Researcher: The target is a phage tail protein, or possibly one domain of it. What site does the nanobody face?

Modeller: A patch of strands and neighbouring loops, where hydrophobic side chains lie among several lysines. Every structure and binding outcome discussed here comes from computational prediction, and none is measured.

Researcher: The target sequence is: MDFKDKINGILLTQMGAAIQTGAEALLEFPERKEVYENDWAEQNGGEYDLAEPKFKDKDVTLKMCILANNHAQFWQYRAALFNELKKAGELSLYIFDHDKTYKVFYKKSSGFKISLKRLKNVEKVFVKFDLTFKVLQNEI

The starting nanobody is: QLQLVESGGGLVQAGGSMRLSCAASGSIIRSLMGWHRQAPGKQRELVAAIFKLLTVYDDSVKGRFTISRDNTKNTVYLQMNSLKVEDTAVYYCARQLDDEDEKTYWGQGTQVTVSS

Numbering runs sequentially along each chain, without an antibody scheme. How do the two meet?

Modeller: The binder's second recognition loop, CDR2, lies across the target's Ala18, Gln20, Cys65, Leu67 and Phe126. CDR1 sits alongside, and acidic side chains in CDR3 pair with the target's Lys113, Lys117 and Lys128.

Researcher: What does R30N, in CDR1, do to that starting design?

Modeller: Predicted affinity increases. Arg30 rests against the target's Thr21, whereas the shorter Asn30 only grazes Gln20 and Thr21. Elsewhere, binder Leu53 and Leu54 gain contact with target Thr13 and Ala18, and a framework hydrogen bond appears as one from CDR3 disappears. Removing the long arginine may let CDR2 settle more closely. This candidate becomes the current lead.

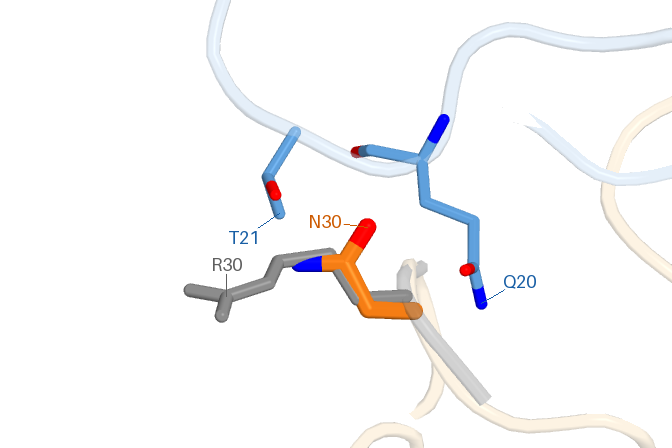
R30N beside target Gln20 and Thr21, with the old side chain gray, the new one orange and target residues blue. The close-ups each come from a single predicted structure, whose polar contacts are dashed; the description keeps to bonds found in a majority of the models.

Researcher: And adding F51I, in CDR2?

Modeller: Predicted affinity rises. Phe51 touches the target's Ala18, Gln20, Cys65 and Phe126, and Ile51 keeps all but Ala18, which binder Lys52 picks up while losing its hydrogen bond to target Ile19. The backbone of binder Asn30 now bonds to target Gln20. A smaller hydrophobic group seems to fit better here. The current lead now carries R30N/F51I.

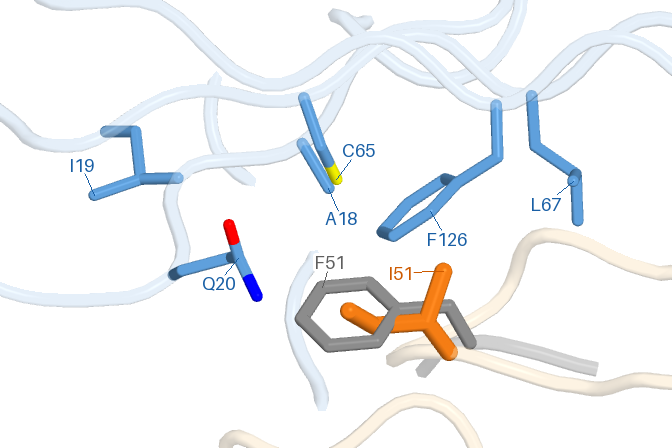
F51I with target Ala18, Ile19, Gln20, Cys65, Leu67 and Phe126.

Researcher: How does L97N fare in CDR3?

Modeller: Predicted affinity is about the same. Leu97 has no stable contact, and Asn97 merely brushes the target's Lys128, so there seems little to gain or lose by making it polar. Leucine stays.

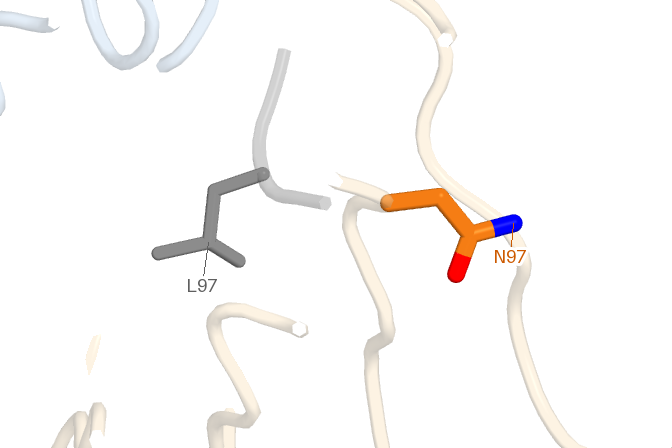
L97N, with the old binder laid onto the new pose and no target residue near enough to draw.

Researcher: What about Y57Q in CDR2?

Modeller: It leaves predicted affinity essentially unchanged. Tyrosine and glutamine both hydrogen-bond to the target's Lys124 through their backbone, which probably explains why the ring is dispensable. The current lead stands.

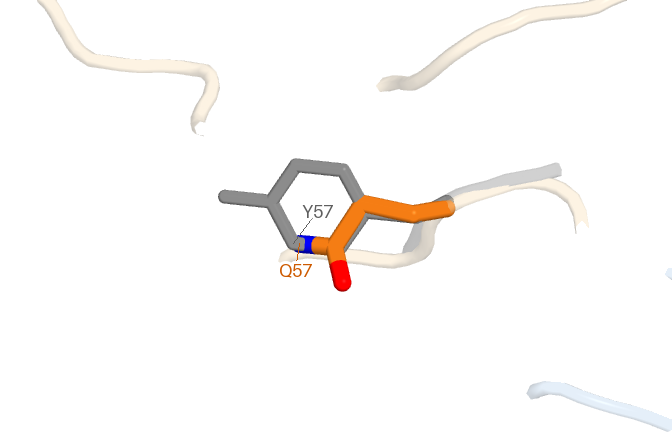
Y57Q, with no target residue close enough to show.

Researcher: Next door, what happens with V56W?

Modeller: Predicted affinity falls sharply. Val56 nestles against the target's Leu67, Ala68, Asn69 and Lys124. Tryptophan loses Ala68, and the backbone bond from binder Tyr57 to target Lys124 goes too. The large ring likely pushes this stretch out of position, so valine is kept.

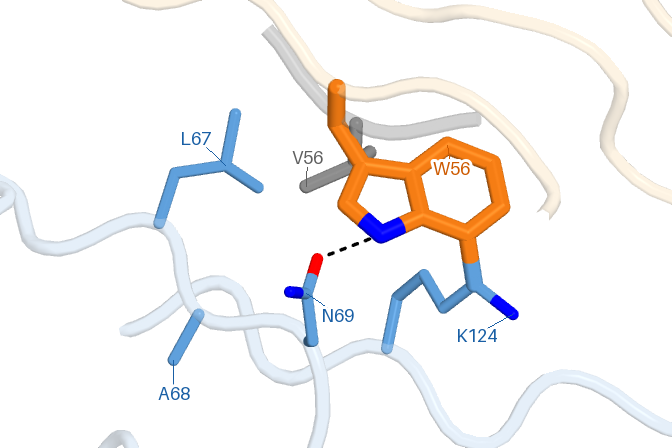
V56W with target Leu67, Ala68, Asn69 and Lys124.

Researcher: And T55F, also in CDR2?

Modeller: Predicted affinity holds steady. Phenylalanine, like threonine, only skims the target's Leu67, so its extra hydrophobic surface apparently goes unused. A backbone hydrogen bond appears from binder Glu100 to target Lys128, without evident benefit. The replacement is not carried forward.

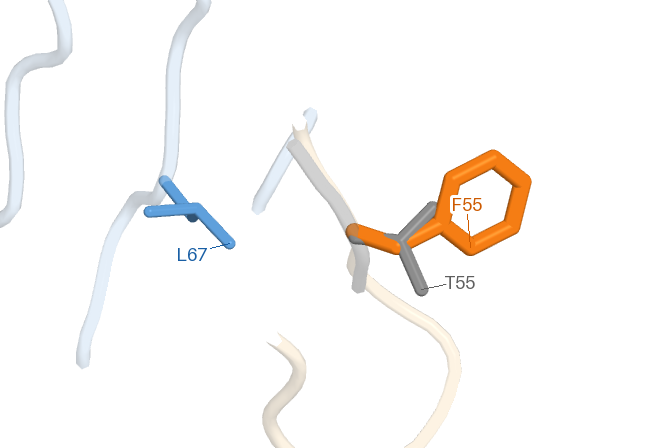
T55F beside target Leu67.

Researcher: Back at position 56, what does V56E give?

Modeller: A decrease in predicted affinity. Glu56 still touches the target's Leu67, Ala68 and Asn69, and it adds a hydrogen bond to the Asn69 backbone and a salt bridge with Lys124. Those contacts do not explain the loss. Perhaps stripping water from the carboxylate costs more than the new bonds repay. Val56 remains.

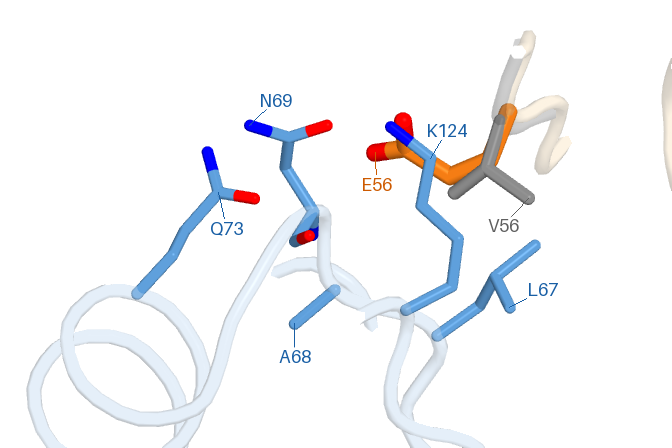
V56E with target Leu67, Ala68, Asn69, Gln73 and Lys124.

Researcher: How does L54T, in the same loop, compare with the current lead?

Modeller: Predicted affinity falls a long way. Leu54 spans the target's Thr13, Gly16, Ala17, Ala18 and Leu67, while threonine reaches only Leu67. Binder Leu32 and Ile51 also come to touch that leucine, but evidently cannot compensate. The patch seems to need a longer nonpolar side chain, and Leu54 stays.

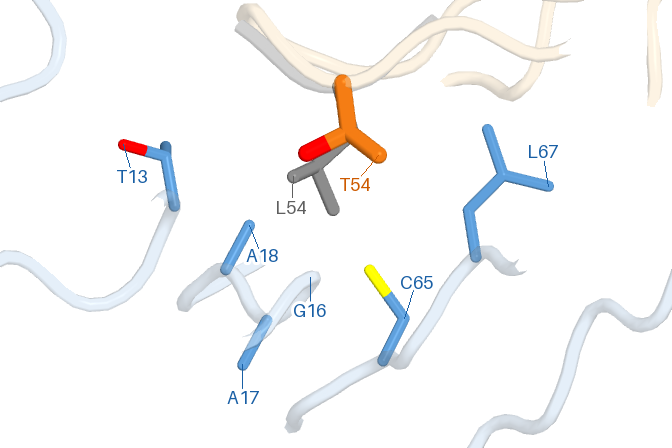
L54T with target Thr13, Gly16, Ala17, Ala18, Cys65 and Leu67.

Researcher: What comes of K52W, nearby in CDR2?

Modeller: Predicted affinity decreases greatly. Lys52 lies along the target's Phe3, Ala18 and Gln20 and hydrogen-bonds to the Gln20 backbone. Tryptophan keeps those neighbours but loses the bond, and binder Ile29 and Asn30 lose their packing against target Phe3 and Thr21. A slim chain with a polar tip probably suits this space better than a rigid ring. Lysine is retained.

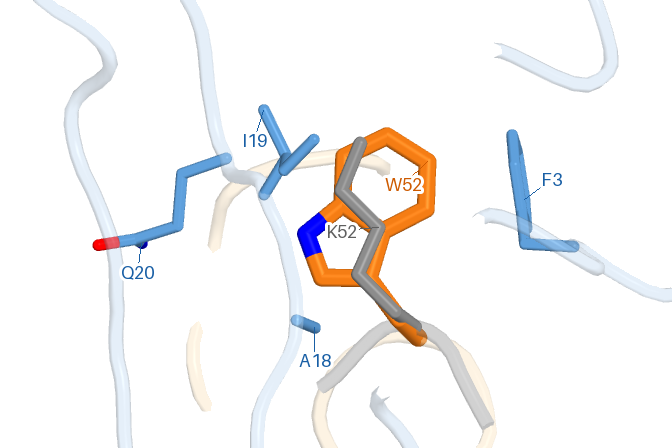
K52W with target Phe3, Ala18, Ile19 and Gln20.

Researcher: And I51W, one position earlier?

Modeller: There is a large fall in predicted affinity. Ile51 sits against the target's Gln20, Cys65 and Phe126, but the tryptophan candidate cannot be placed reliably, so its contacts are unknown. Crowding is plausible, since isoleucine also outranks phenylalanine here. The current lead keeps Ile51.

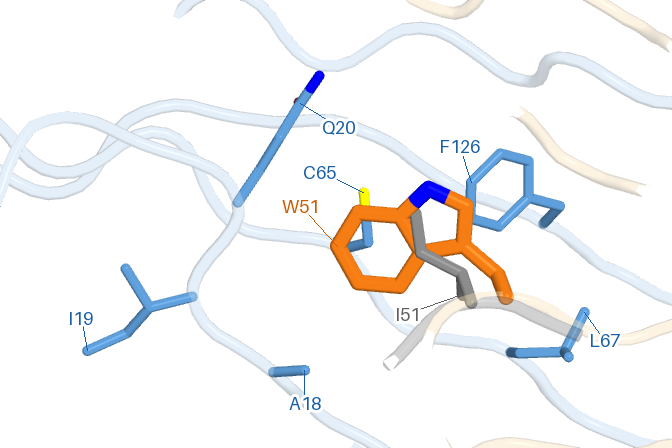
I51W with target Ala18, Ile19, Gln20, Cys65, Leu67 and Phe126.

Researcher: What does L32P do in CDR1?

Modeller: Predicted affinity falls steeply. Both residues touch the target's Phe126, so that contact is no explanation. Binder Asn30 and Leu53 lose packing against target Thr21 and Thr13, while binder His36 meets target Leu119. Proline restricts the backbone and lacks an amide hydrogen, so it may distort the loop. Leu32 stays.

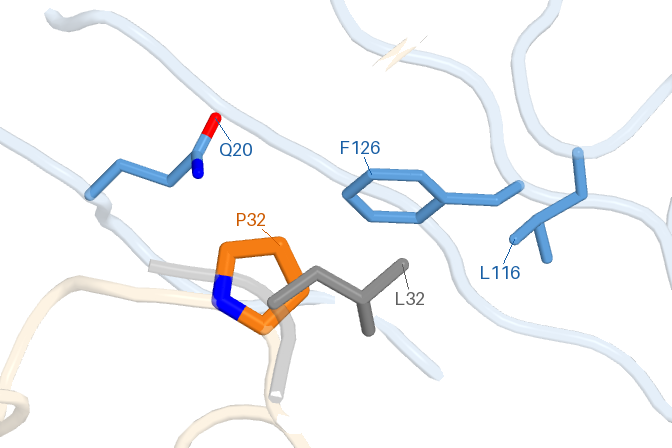
L32P with target Gln20, Leu116 and Phe126.

Researcher: How about two CDR3 replacements together, D98E/K103F?

Modeller: With this pair, predicted affinity increases. Neither Asp98 nor Lys103 has a lasting contact. Glu98 reaches the target's Thr21, touching it and forming a hydrogen bond, while its backbone bonds to target Lys128. Phe103 lies against the target's Leu116 and Leu119, natural partners for a nonpolar ring. Binder Gln96 and Glu100 also gain bonds to target Lys128. This comparison cannot divide the credit, and both replacements join the current lead.

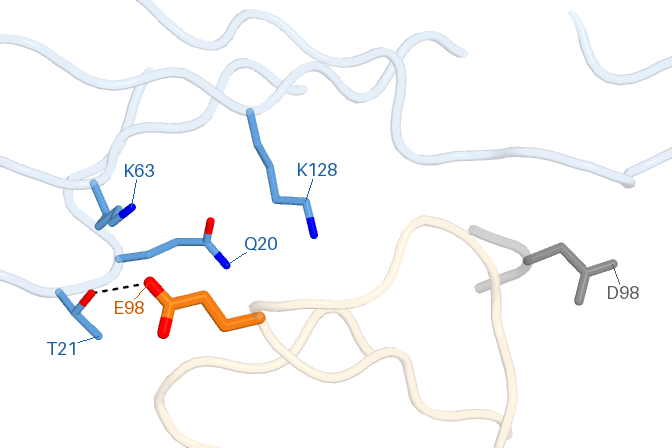
D98E, with the old binder laid onto the new pose, beside target Gln20, Thr21, Lys63 and Lys128.

Researcher: On that background, what is the effect of I29V in CDR1?

Modeller: Predicted affinity hardly moves. Ile29 touches the target's Met1 and Phe3, and the shorter valine keeps only Phe3. Binder Asp101 also loses a hydrogen bond to target Ser115. Neither lost contact appears essential, but the current lead keeps isoleucine.

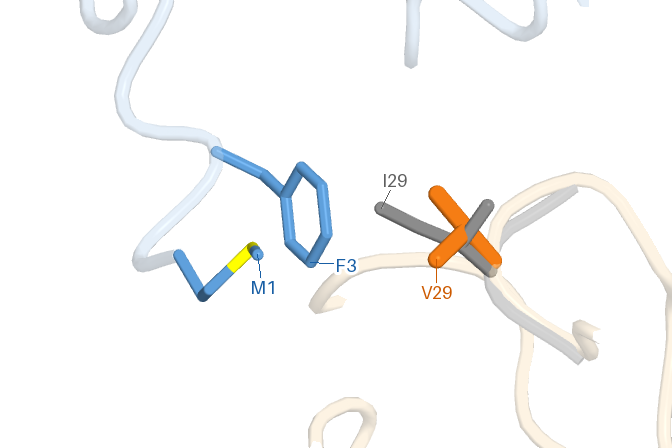
I29V with target Met1 and Phe3.

Researcher: And E98V in CDR3?

Modeller: Predicted affinity stays level. Valine gives up the target's Thr21, leans on its Gln20 and preserves the backbone bond to its Lys128. The glutamate's own hydrogen bond therefore looks replaceable, though Glu98 is retained.

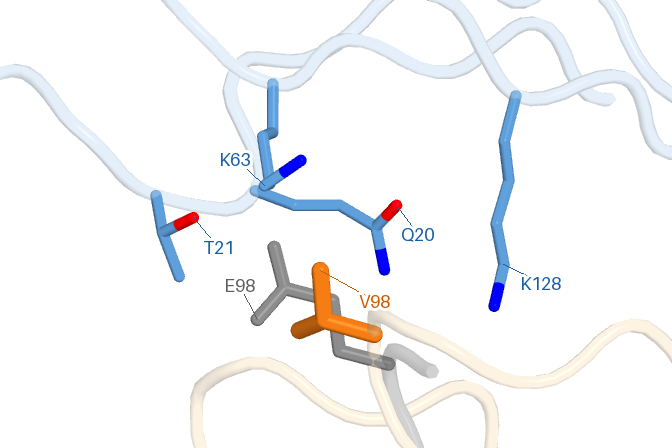
E98V with target Gln20, Thr21, Lys63 and Lys128.

Researcher: What about S31D/I51V, spanning CDR1 and CDR2?

Modeller: No real change in predicted affinity. Neither serine nor aspartate at position 31 engages the target consistently. Val51 keeps isoleucine's contacts with target Gln20, Cys65 and Phe126 and adds Leu67, while CDR3 loses hydrogen bonds to target Thr21 and Leu116. Another compact hydrophobic residue seems acceptable at 51, at least in this pairing. Neither replacement is kept.

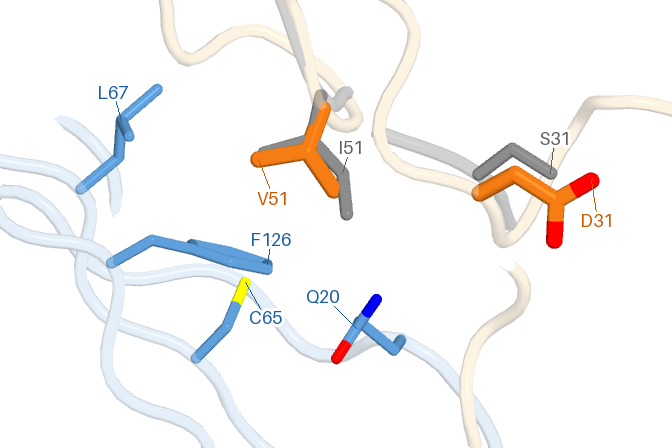
S31D/I51V with target Gln20, Cys65, Leu67 and Phe126.

Researcher: How does I51E come out?

Modeller: Predicted affinity decreases sharply. Glu51 hydrogen-bonds to the target's Gln20, but it also puts a charge against Cys65 and Phe126, where isoleucine offers a nonpolar surface. Burying that charge is probably costly. Binder Asn30 also loses its backbone bond to target Gln20, and binder Leu53 parts from target Thr13. Isoleucine remains.

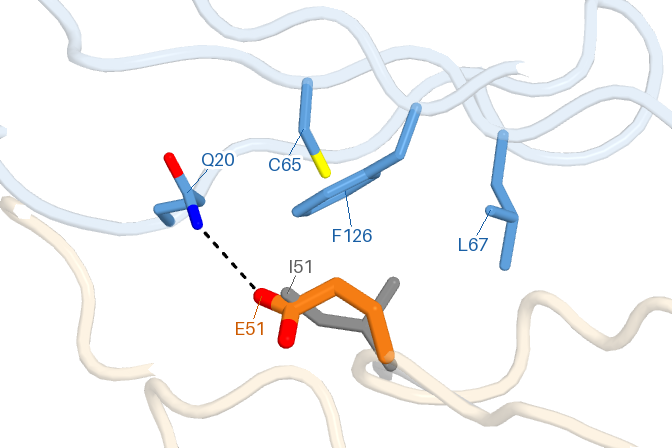
I51E with target Gln20, Cys65, Leu67 and Phe126.

Researcher: And Y57I, further along CDR2?

Modeller: Predicted affinity is much as before. The backbone bond to the target's Lys124 survives, as it does with glutamine, again suggesting that this side chain matters little. CDR3 loses contacts with target Thr21 and Ser115 at no apparent cost. Tyr57 stays.

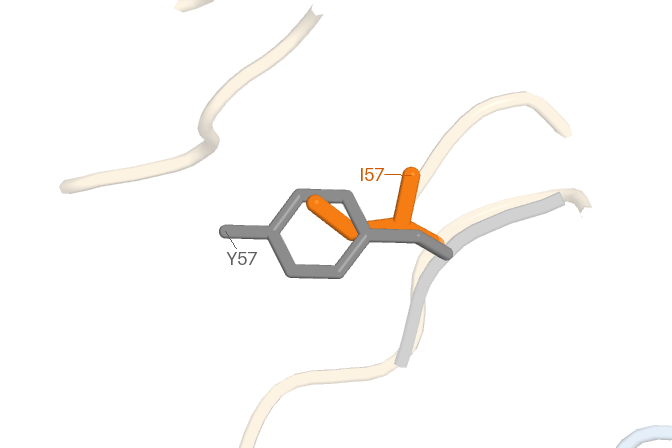
Y57I, with no target residue near enough to draw.

Researcher: What does E98D/D101L do in CDR3?

Modeller: Predicted affinity is roughly unchanged. Asp98 loses the target's Thr21 but keeps the backbone bond to its Lys128. Leu101 gives up aspartate's salt bridge with target Lys117, yet rests against target Lys113 and Ser115 and still pairs backbone to backbone with target Leu116. Backbone bonds may matter more here than charge, though the two replacements could also offset each other. The current lead stands.

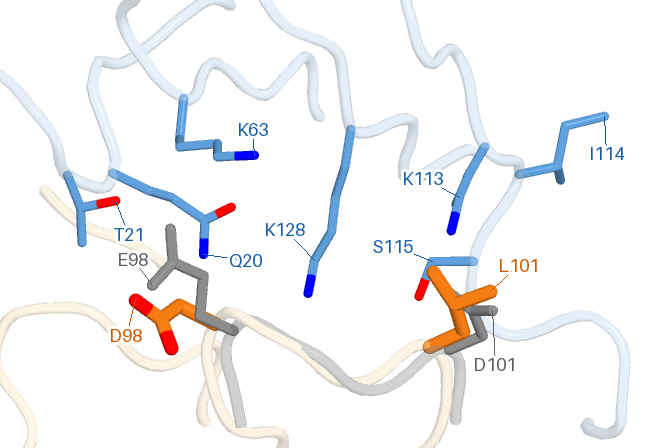
E98D/D101L with target Gln20, Thr21, Lys63, Lys113, Ile114, Ser115 and Lys128.

Researcher: Which candidate ranks best overall?

Modeller: The one carrying R30N/F51I/D98E/K103F. Its predicted affinity is far above that of the start, and its interface is modelled with confidence. Its sequence is: QLQLVESGGGLVQAGGSMRLSCAASGSIINSLMGWHRQAPGKQRELVAAIIKLLTVYDDSVKGRFTISRDNTKNTVYLQMNSLKVEDTAVYYCARQLEDEDEFTYWGQGTQVTVSS

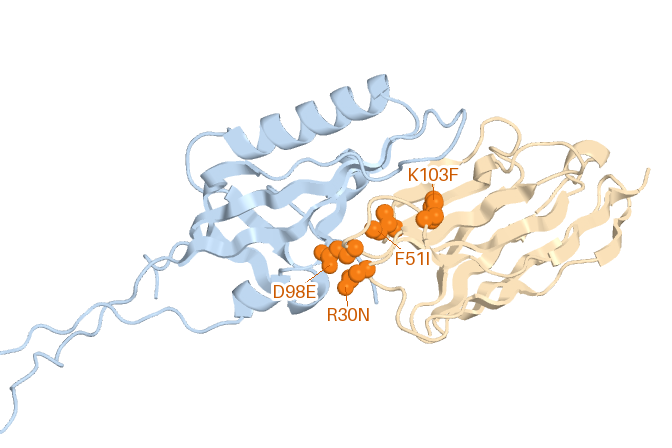
The whole final complex, with the target pale blue, the binder pale orange and side chains that differ from the start as orange spheres.

Researcher: So what does this target want from a binder?

Modeller: The predictions favor a closely fitted CDR2. That means a compact hydrophobic residue at binder position 51, isoleucine or perhaps valine, against the target's Cys65 and Phe126. It also means a slender lysine at 52 bonding to the backbone of target Gln20, a leucine at 54 reaching from target Thr13 to Leu67, and a small nonpolar valine at 56. In CDR1, they prefer asparagine to arginine at 30, and leucine to proline at 32.

In CDR3, they favor backbone hydrogen bonds to the target's Leu116 and Lys128, with binder Phe103 against target Leu116 and Leu119. The tolerance at position 98 hints that Phe103 matters, although no candidate isolates it. Binder positions 29, 31, 55, 57, 97 and 101 also accept the replacements tried.

The things to avoid are tryptophan at 51, 52 or 56, glutamate at 51 or 56, a short polar residue at 54, and proline at 32. At 51 and 56, a new hydrogen bond or salt bridge is not predicted to make up for losing a well-sized nonpolar side chain.